Researcher: The target is a phage tail tip lysozyme from Lactobacillales, possibly just one domain of it.

Target sequence: MKEGESKLGQQETAKQIWDYLTSRGWSKQSVAALLGNMQSESGIIPDRWESDIVGNMNGGYGLVQWTPATKYIDWAKSNGLVYQDVISQCKRLEWEVANSQQFYHPTMTFAQFTKSTQSPEELADIFIRYYERPLNPNQPVRGTQARYWYNLFQNTTGVLDPKTKQTKEKLRCI

Starting minibinder: MSFAEALENDPRLRERFARLMRDEYGIRKYDRFREMVRRGEISDDELRAIFERIGLNMTEREFRDFLREYRQQ

This is the structural model for those sequences.
């Protein structure tokens, strides 16, 4: 069942990623930046193949479009994980943090990125440039998307949900 | 100057490269481009033509250095 293709499925998947990674100690800002990038890379669909060409191992796969797909899929299999699974893909990101892989910034480690309280927009720009590395990195929409997820989820993780309905209902404005 | 440095220092050059790769090769990420070059899926002559078309002026030594870097394991 492809829940990630609906707007409700996308938000449910995004919430699962948010809850898991913040519980692992990622800052809210860094998870928001990650979600903003995932939205452009995969639509936040974990079982997503580049151009929807299923099985193309030379292209991108998954939430962040690991390229080539074998980079992630072979790792997932060798670790006994179901590679299509959202949490398996979050575990890959955690492995990349722990092993200083994929994120190559001149002055910031991936571990430091996960703890940063820079704005969601700033961190989204860092993530696109130093993790995703598209040929065209000038994509401010990823910052807008990061801000959307930050505003949507910032009062919901690991803490009692504030009872101010006006805050939550205003997040739907964008 | 290396290929990566040239792109980093010249946003218009980078944009022309990104457009060429997207339009003719369907490539949007550096990791995909690096893998194609590493595998020899883009010939030396084709790489020279790409660089000329985007306006990247490399000496012969700089081009050989690019090939050495991108084709190592």
């Amino acid at each position: 069942m492809k829940e990630g293709e609906s707007k409700l499925g996308q938000q449910e998947t995004a919430k699962q990623i948010w809850d898991y990674l913040t519980s692992r100690g990622w800052s809210k800002q860094s998870v928001a930046a990650l979600l903003g990038n995932m939205q452009s890379e995969s639509g936040i669909i974990p079982d997503r193949w580049e151009s929807d060409i299923v099985g193309n191992m030379n292209g991108g796969y998954g939430l962040v479009q690991w390229t080539p797909a074998t980079k992630y899929i072979d790792w997932a299999k060798s670790n006994g994980l179901v590679y299509q699974d959202v949490i398996s893909q979050c575990k890959r990101l955690e492995w990349e943090v722990a092993n200083s892989q994929q994120f190559y910034h001149p002055t910031m480690t991936f571990a430091q990125f996960t703890k940063s309280t820079q704005s969601p927009e700033e961190l989204a720009d860092i993530f696109i440039r130093y993790y995703e590395r598209p040929l065209n990195p000038n994509q401010p929409v990823r910052g807008t998307q990061a801000r959307y997820w930050y505003n949507l989820f910032q009062n919901t993780t690991g803490v009692l949900d504030p009872k101010t309905k006006q805050t939550k209902e205003k997040l739907r404005c964008i | 100057m290396s290929f990566a440095e040239a792109l980093e220092n010249d946003p218009r050059l980078r944009e022309r490269f990104a457009r060429l790769m997207r339009d003719e090769y369907g490539i949007r990420k550096y990791d995909r481009f690096r893998e194609m070059v590493r595998r020899g899926e883009i010939s030396d002559d084709e790489l020279r033509a790409i660089f000329e078309r985007i306006g990247l002026n490399m000496t012969e030594r700089e081009f050989r250095d690019f090939l050495r870097e991108y084709r190592q394991q």

All structures and binding effects here are predictions, as none of these binders has been made or tested.

What does A18L+D31H do to the binder?

Modeller: It is far inferior by the score, with no reliable binding pose. A18, in helix 2, rested against target L135 and N136, while D31, in helix 3, formed a salt bridge with target R133. Leucine may crowd the former site, and histidine lacks the negative charge for the latter.

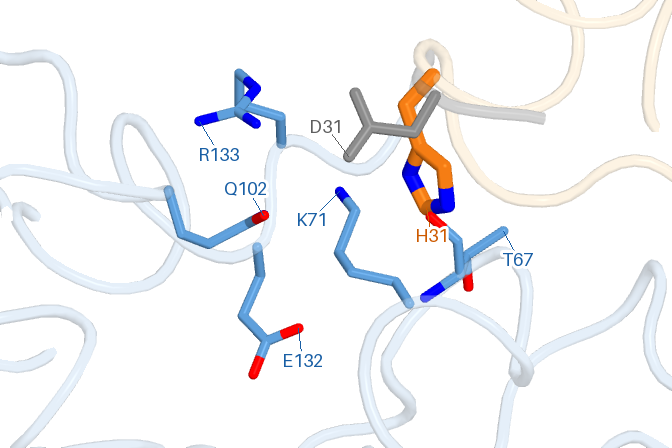
D31H, overlaid on the earlier pose near target E132 and R133, with the old side chain gray, the new one orange and target residues blue. In every panel, a dashed line is a polar contact in that particular model; the description keeps to bonds found in a majority of the models.

Researcher: How about F17M+R28E?

Modeller: Predicted binding is much weaker, and the placement is uncertain. Binder F17 in helix 2 lay against target L135, and loop residue R28 made a backbone hydrogen bond to it. Glutamate could keep that bond, so losing the aromatic ring or reversing the charge seems a likelier cause.

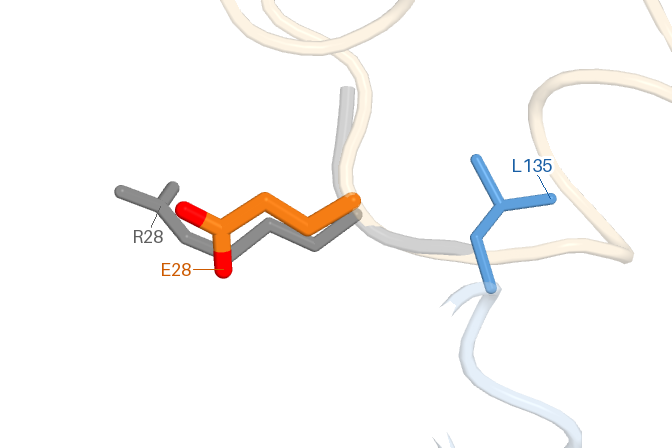
R28E with target L135.

Researcher: And R12E+Y30E+R39N?

Modeller: This is far superior by the score and becomes the baseline. Binder position 12 has no lasting target contact either way. In helix 3, E30 keeps the backbone bond to target R133 but gives up tyrosine's packing on target L135, and N39 drops the hydrogen bond to target N58. Binder R14 and E15 now engage target N136, though binder K29 and R32 lose polar contacts. Helix 2 may sit better, but no single edit can be credited.

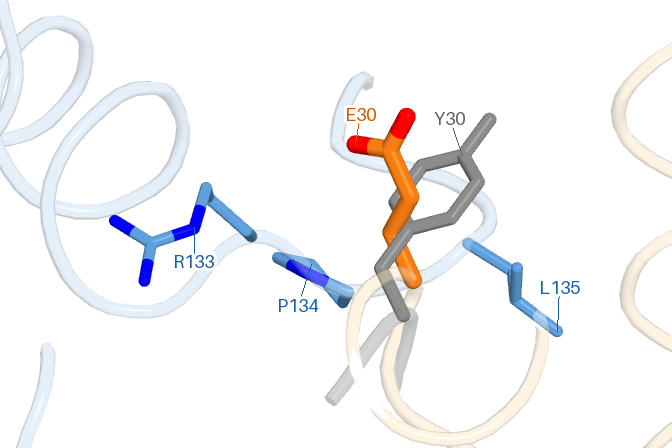
Y30E beside target R133, P134 and L135.

Researcher: What follows from N9K+R61E?

Modeller: The pair is predicted to be beneficial and is carried forward. These binder positions, in helices 1 and 5, make no steady contact with the target before or after, so the interface doesn't explain the gain.

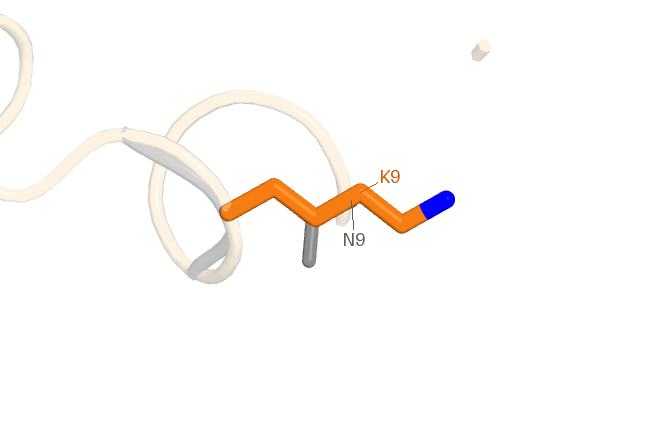
N9K, with no target residue near enough to draw.

Researcher: Next is E15R+F17W.

Modeller: That variant is predicted to bind much more weakly. Binder E15 hydrogen-bonded to target N136, which arginine only grazes. Tryptophan still covers target L135, and binder I27 and R28 gain contacts. The lost bond or the bulkier ring may outweigh those gains.

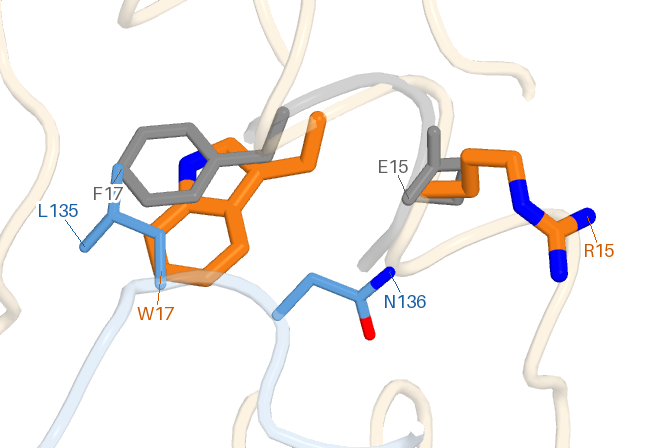
F17W and E15R with target L135 and N136.

Researcher: What happens with R14L+K29H?

Modeller: The predicted effect is strongly deleterious. Binder R14, in helix 2, hydrogen-bonded to the backbone of target L135 and lay along N136 and P137; leucine keeps only the N136 contact. In the binder's loop, K29 formed salt bridges with target E41 and E132. Histidine, shorter and mostly uncharged, makes only glancing contacts.

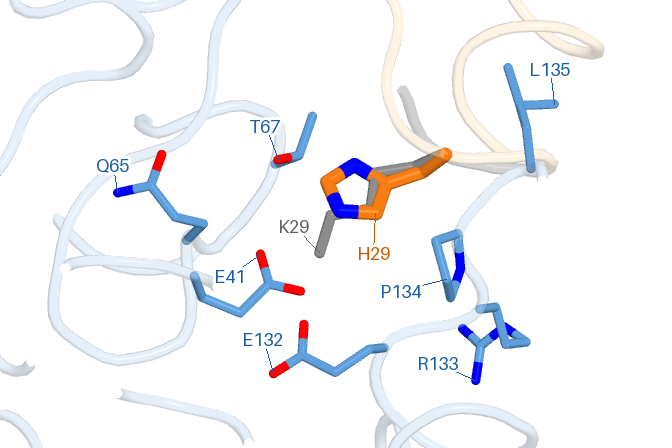
K29H near target E41, E132 and R133.

Researcher: And R14H+R28M?

Modeller: By the score, it is far inferior. Histidine preserves the contacts of binder R14. Methionine keeps the backbone bond to target L135 and still touches target E50, but loses the salt bridge that R28 makes with E50 in the baseline. That points to charge, though each edit removes an arginine.

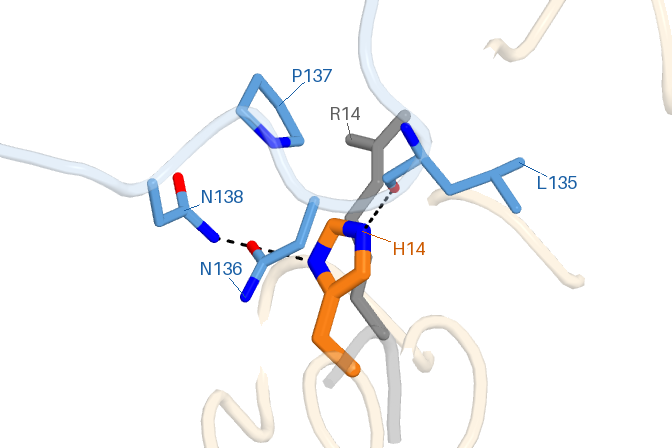
R14H alongside target L135, N136 and P137.

Researcher: Where does R14E+E30D land?

Modeller: Predicted binding weakens greatly. Binder E14 touches only target P137, since glutamate cannot donate the hydrogen bond to the L135 backbone. Binder D30 retains the backbone bond to target R133, while binder R28 switches from target E50 to target E41. Position 14 is the more obvious suspect.

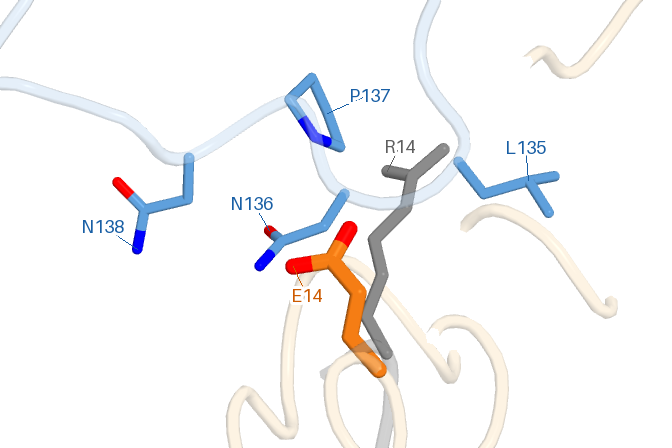
R14E by target L135, N136 and P137.

Researcher: What about R28Y+K29S?

Modeller: It is far inferior by the score, and no dependable pose emerges. These binder loop residues supplied the positive charges facing target E50, E41 and E132. Tyrosine and serine can hydrogen-bond, but neither can form a salt bridge, which probably leaves the loop poorly anchored.

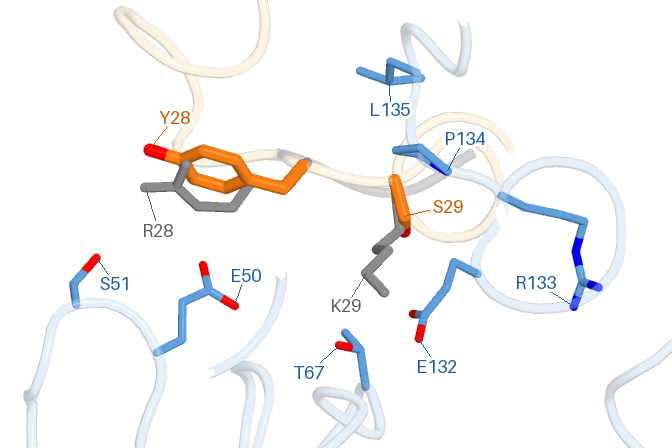
R28Y and K29S, overlaid on the earlier pose near target E50 and E132.

Researcher: Suppose two starting residues return, with K9N+E30Y.

Modeller: That is predicted to be strongly deleterious. Binder position 9 stays out of contact. Y30 regains its packing on target L135, and binder K29 again bonds to the backbone of target V64 and Q65, but binder R14 leaves target N136. Tyrosine may favor a poorer seating, although position 9 could contribute.

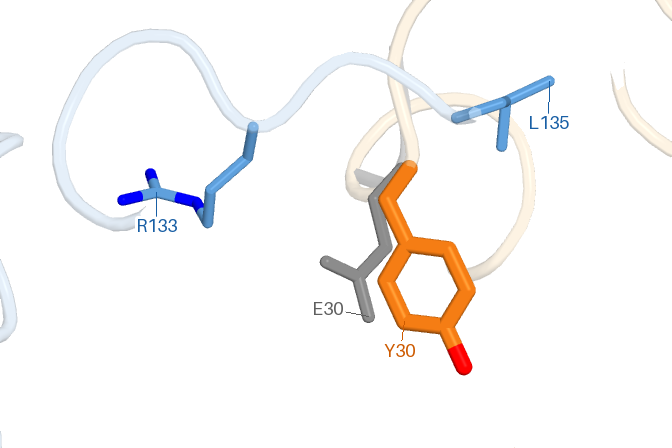
E30Y with target R133 and L135.

Researcher: How does R14E+F17V fare?

Modeller: It is predicted to bind far more weakly, without a well-defined pose. Helix 2 of the binder gives up both the arginine that bonded to the backbone of target L135 and the ring that covered its side chain. Valine is hydrophobic but may be too short.

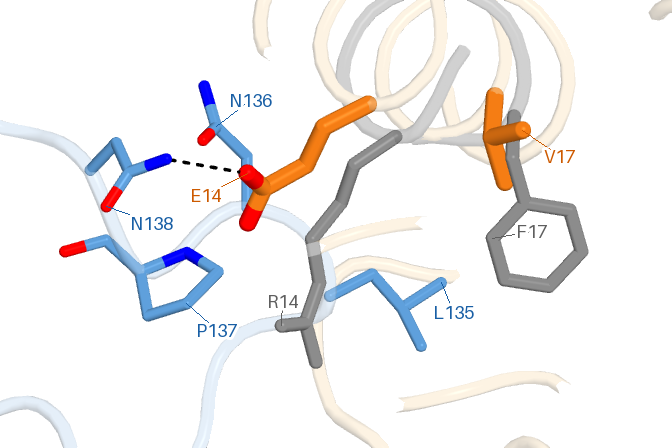
R14E and F17V near target L135, N136 and P137.

Researcher: And F17R+R28M?

Modeller: The score rates it far inferior. Binder R17 still reaches target L135, but brings a charge to a nonpolar contact. M28 keeps its backbone bond while losing target E50 altogether. Binder R14 also loses its hydrogen bond and its contact with target N136, suggesting a disturbance beyond the edited sites.

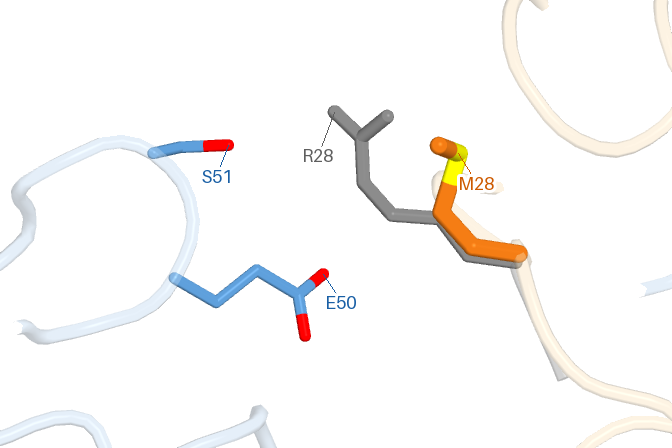
R28M with target E50 and S51.

Researcher: What does D31R+N57D give?

Modeller: The prediction is strongly deleterious, with the binder's position unresolved. Binder D31 paired with target R133, and arginine there would bring like charges together. Binder loop residue N57 had no regular target contact, so repulsion at position 31 is the likelier explanation.

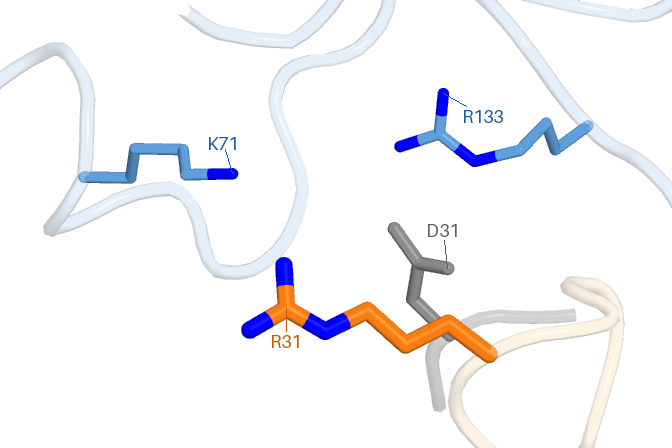
D31R near target K71 and R133.

Researcher: Consider A18Y+I27V.

Modeller: This is inferior by the score. Binder Y18 lies against target L135 and N136, as alanine did, and loop position 27 only brushes L135 with either residue. Binder R14 and E15 both lose hold of target N136, perhaps because the large ring displaces helix 2.

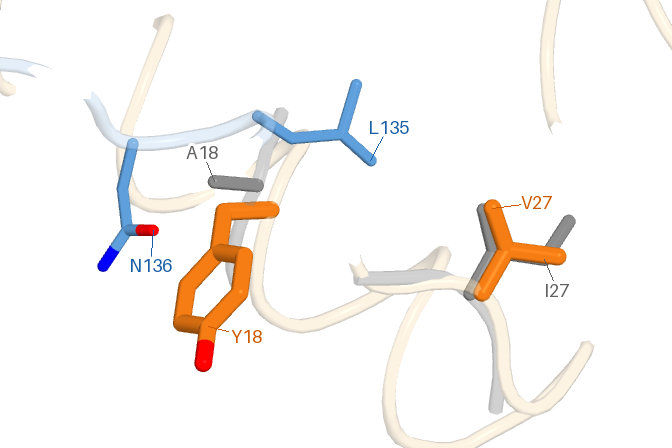
A18Y and I27V beside target L135 and N136.

Researcher: What about the binder edits E30A+E41A?

Modeller: The result is predicted to bind more tightly and becomes the baseline. A30 keeps the backbone bond to target R133, so that bond needs no glutamate. The binder's own position 41, in a loop, stays out of steady contact. The contacts don't account for the gain, which could come from either edit.

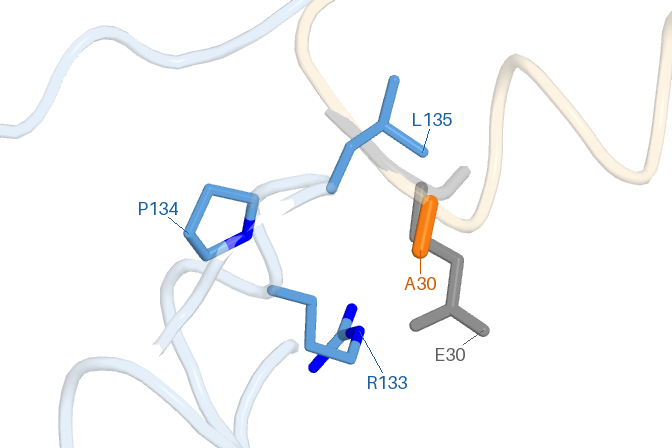
E30A next to target R133, P134 and L135.

Researcher: And A18Y+I50L?

Modeller: It is far inferior by the score and has no trustworthy pose. Binder A18 sat against target L135, where tyrosine again may be too large. Binder I50, in helix 4, made no persistent target contact, although changing it could affect the binder's fold.

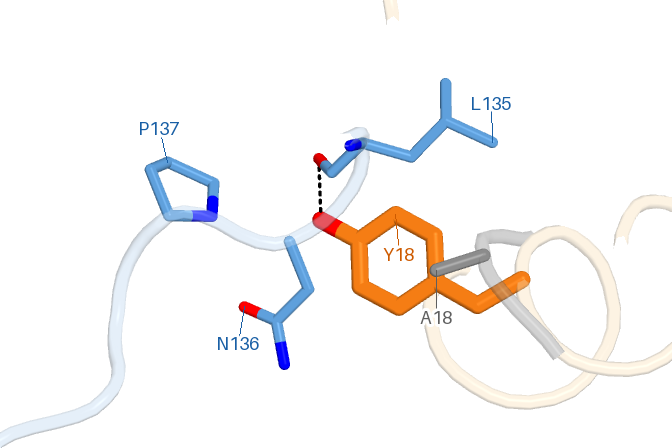
A18Y near target L135, N136 and P137.

Researcher: How does R14F+A18L compare?

Modeller: Much weaker binding is predicted. Binder F14 cannot donate arginine's hydrogen bond and only skims target L135 and N136. Binder L18 touches both, but binder E15 loses its bond to N136 and binder R28 its bond to target S51. Added hydrophobic bulk apparently fails to replace these polar contacts.

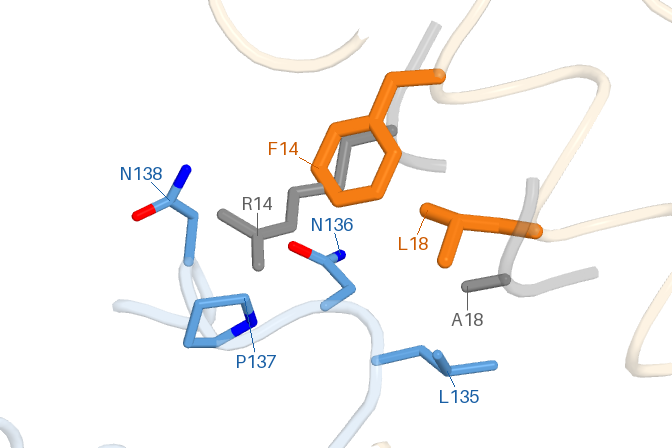
R14F and A18L with target L135, N136 and P137.

Researcher: What comes of K29L+D31S?

Modeller: It is predicted to be strongly deleterious, leaving no clear pose. Binder K29 paired with target E41 and E132, and binder D31 with target R133. Neutral replacements remove this charge matching, which plausibly held the loop and helix 3 in place.

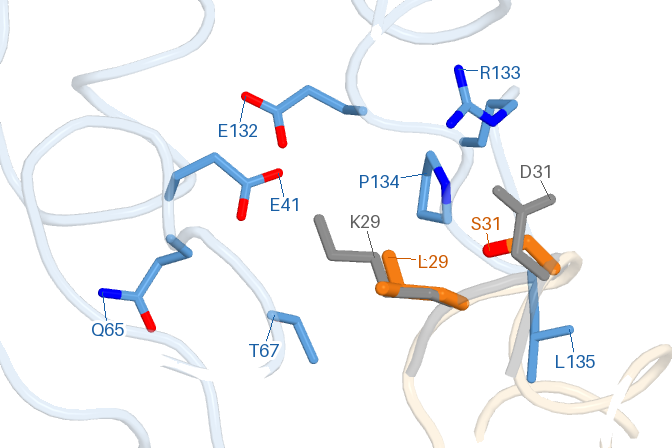
K29L and D31S, overlaid on the earlier pose near target E41, E132 and R133.

Researcher: Which design is best overall?

Modeller: The baseline reached with E30A+E41A. It carries N9K+R12E+Y30A+R39N+E41A+R61E, is far superior to the start by the score, and has a confidently predicted interface.

Final sequence: MSFAEALEKDPELRERFARLMRDEYGIRKADRFREMVRNGAISDDELRAIFERIGLNMTEEEFRDFLREYRQQ

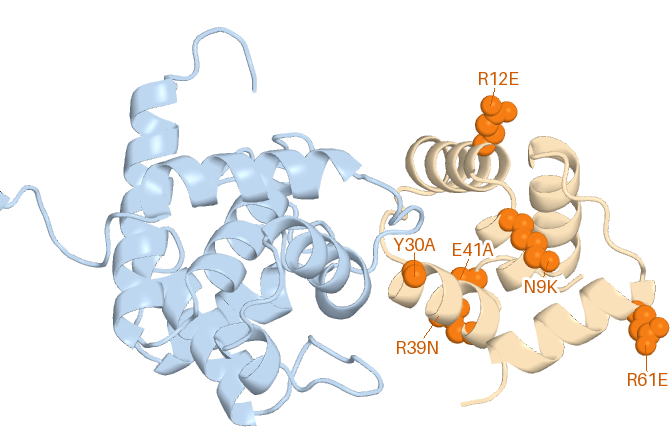
The final complex, with the target pale blue, the binder pale orange and side chains that differ from the start as orange spheres.

Researcher: What does this target want from a binder?

Modeller: The predictions favor a close fit around the target loop from R133 to P137. Binder F17, A18, M21 and F33 supply nonpolar packing on target L135, with phenylalanine preferred at 17 and a small residue at 18. Binder R14 donates a hydrogen bond to the backbone of target L135, and binder E15 bonds to target N136. The backbones of binder residues 28 and 30 pair with target L135 and R133, and alanine suffices at 30.

Around that core, the predictions favor matched charges: binder R28 for target E50, binder K29 for target E41 and E132, and binder D31 for target R133. They disfavor removing or reversing those charges, replacing binder R14, F17 or E15, and placing bulky residues at 18 or tyrosine at 30. Since every step combines edits, each single-position preference remains an inference.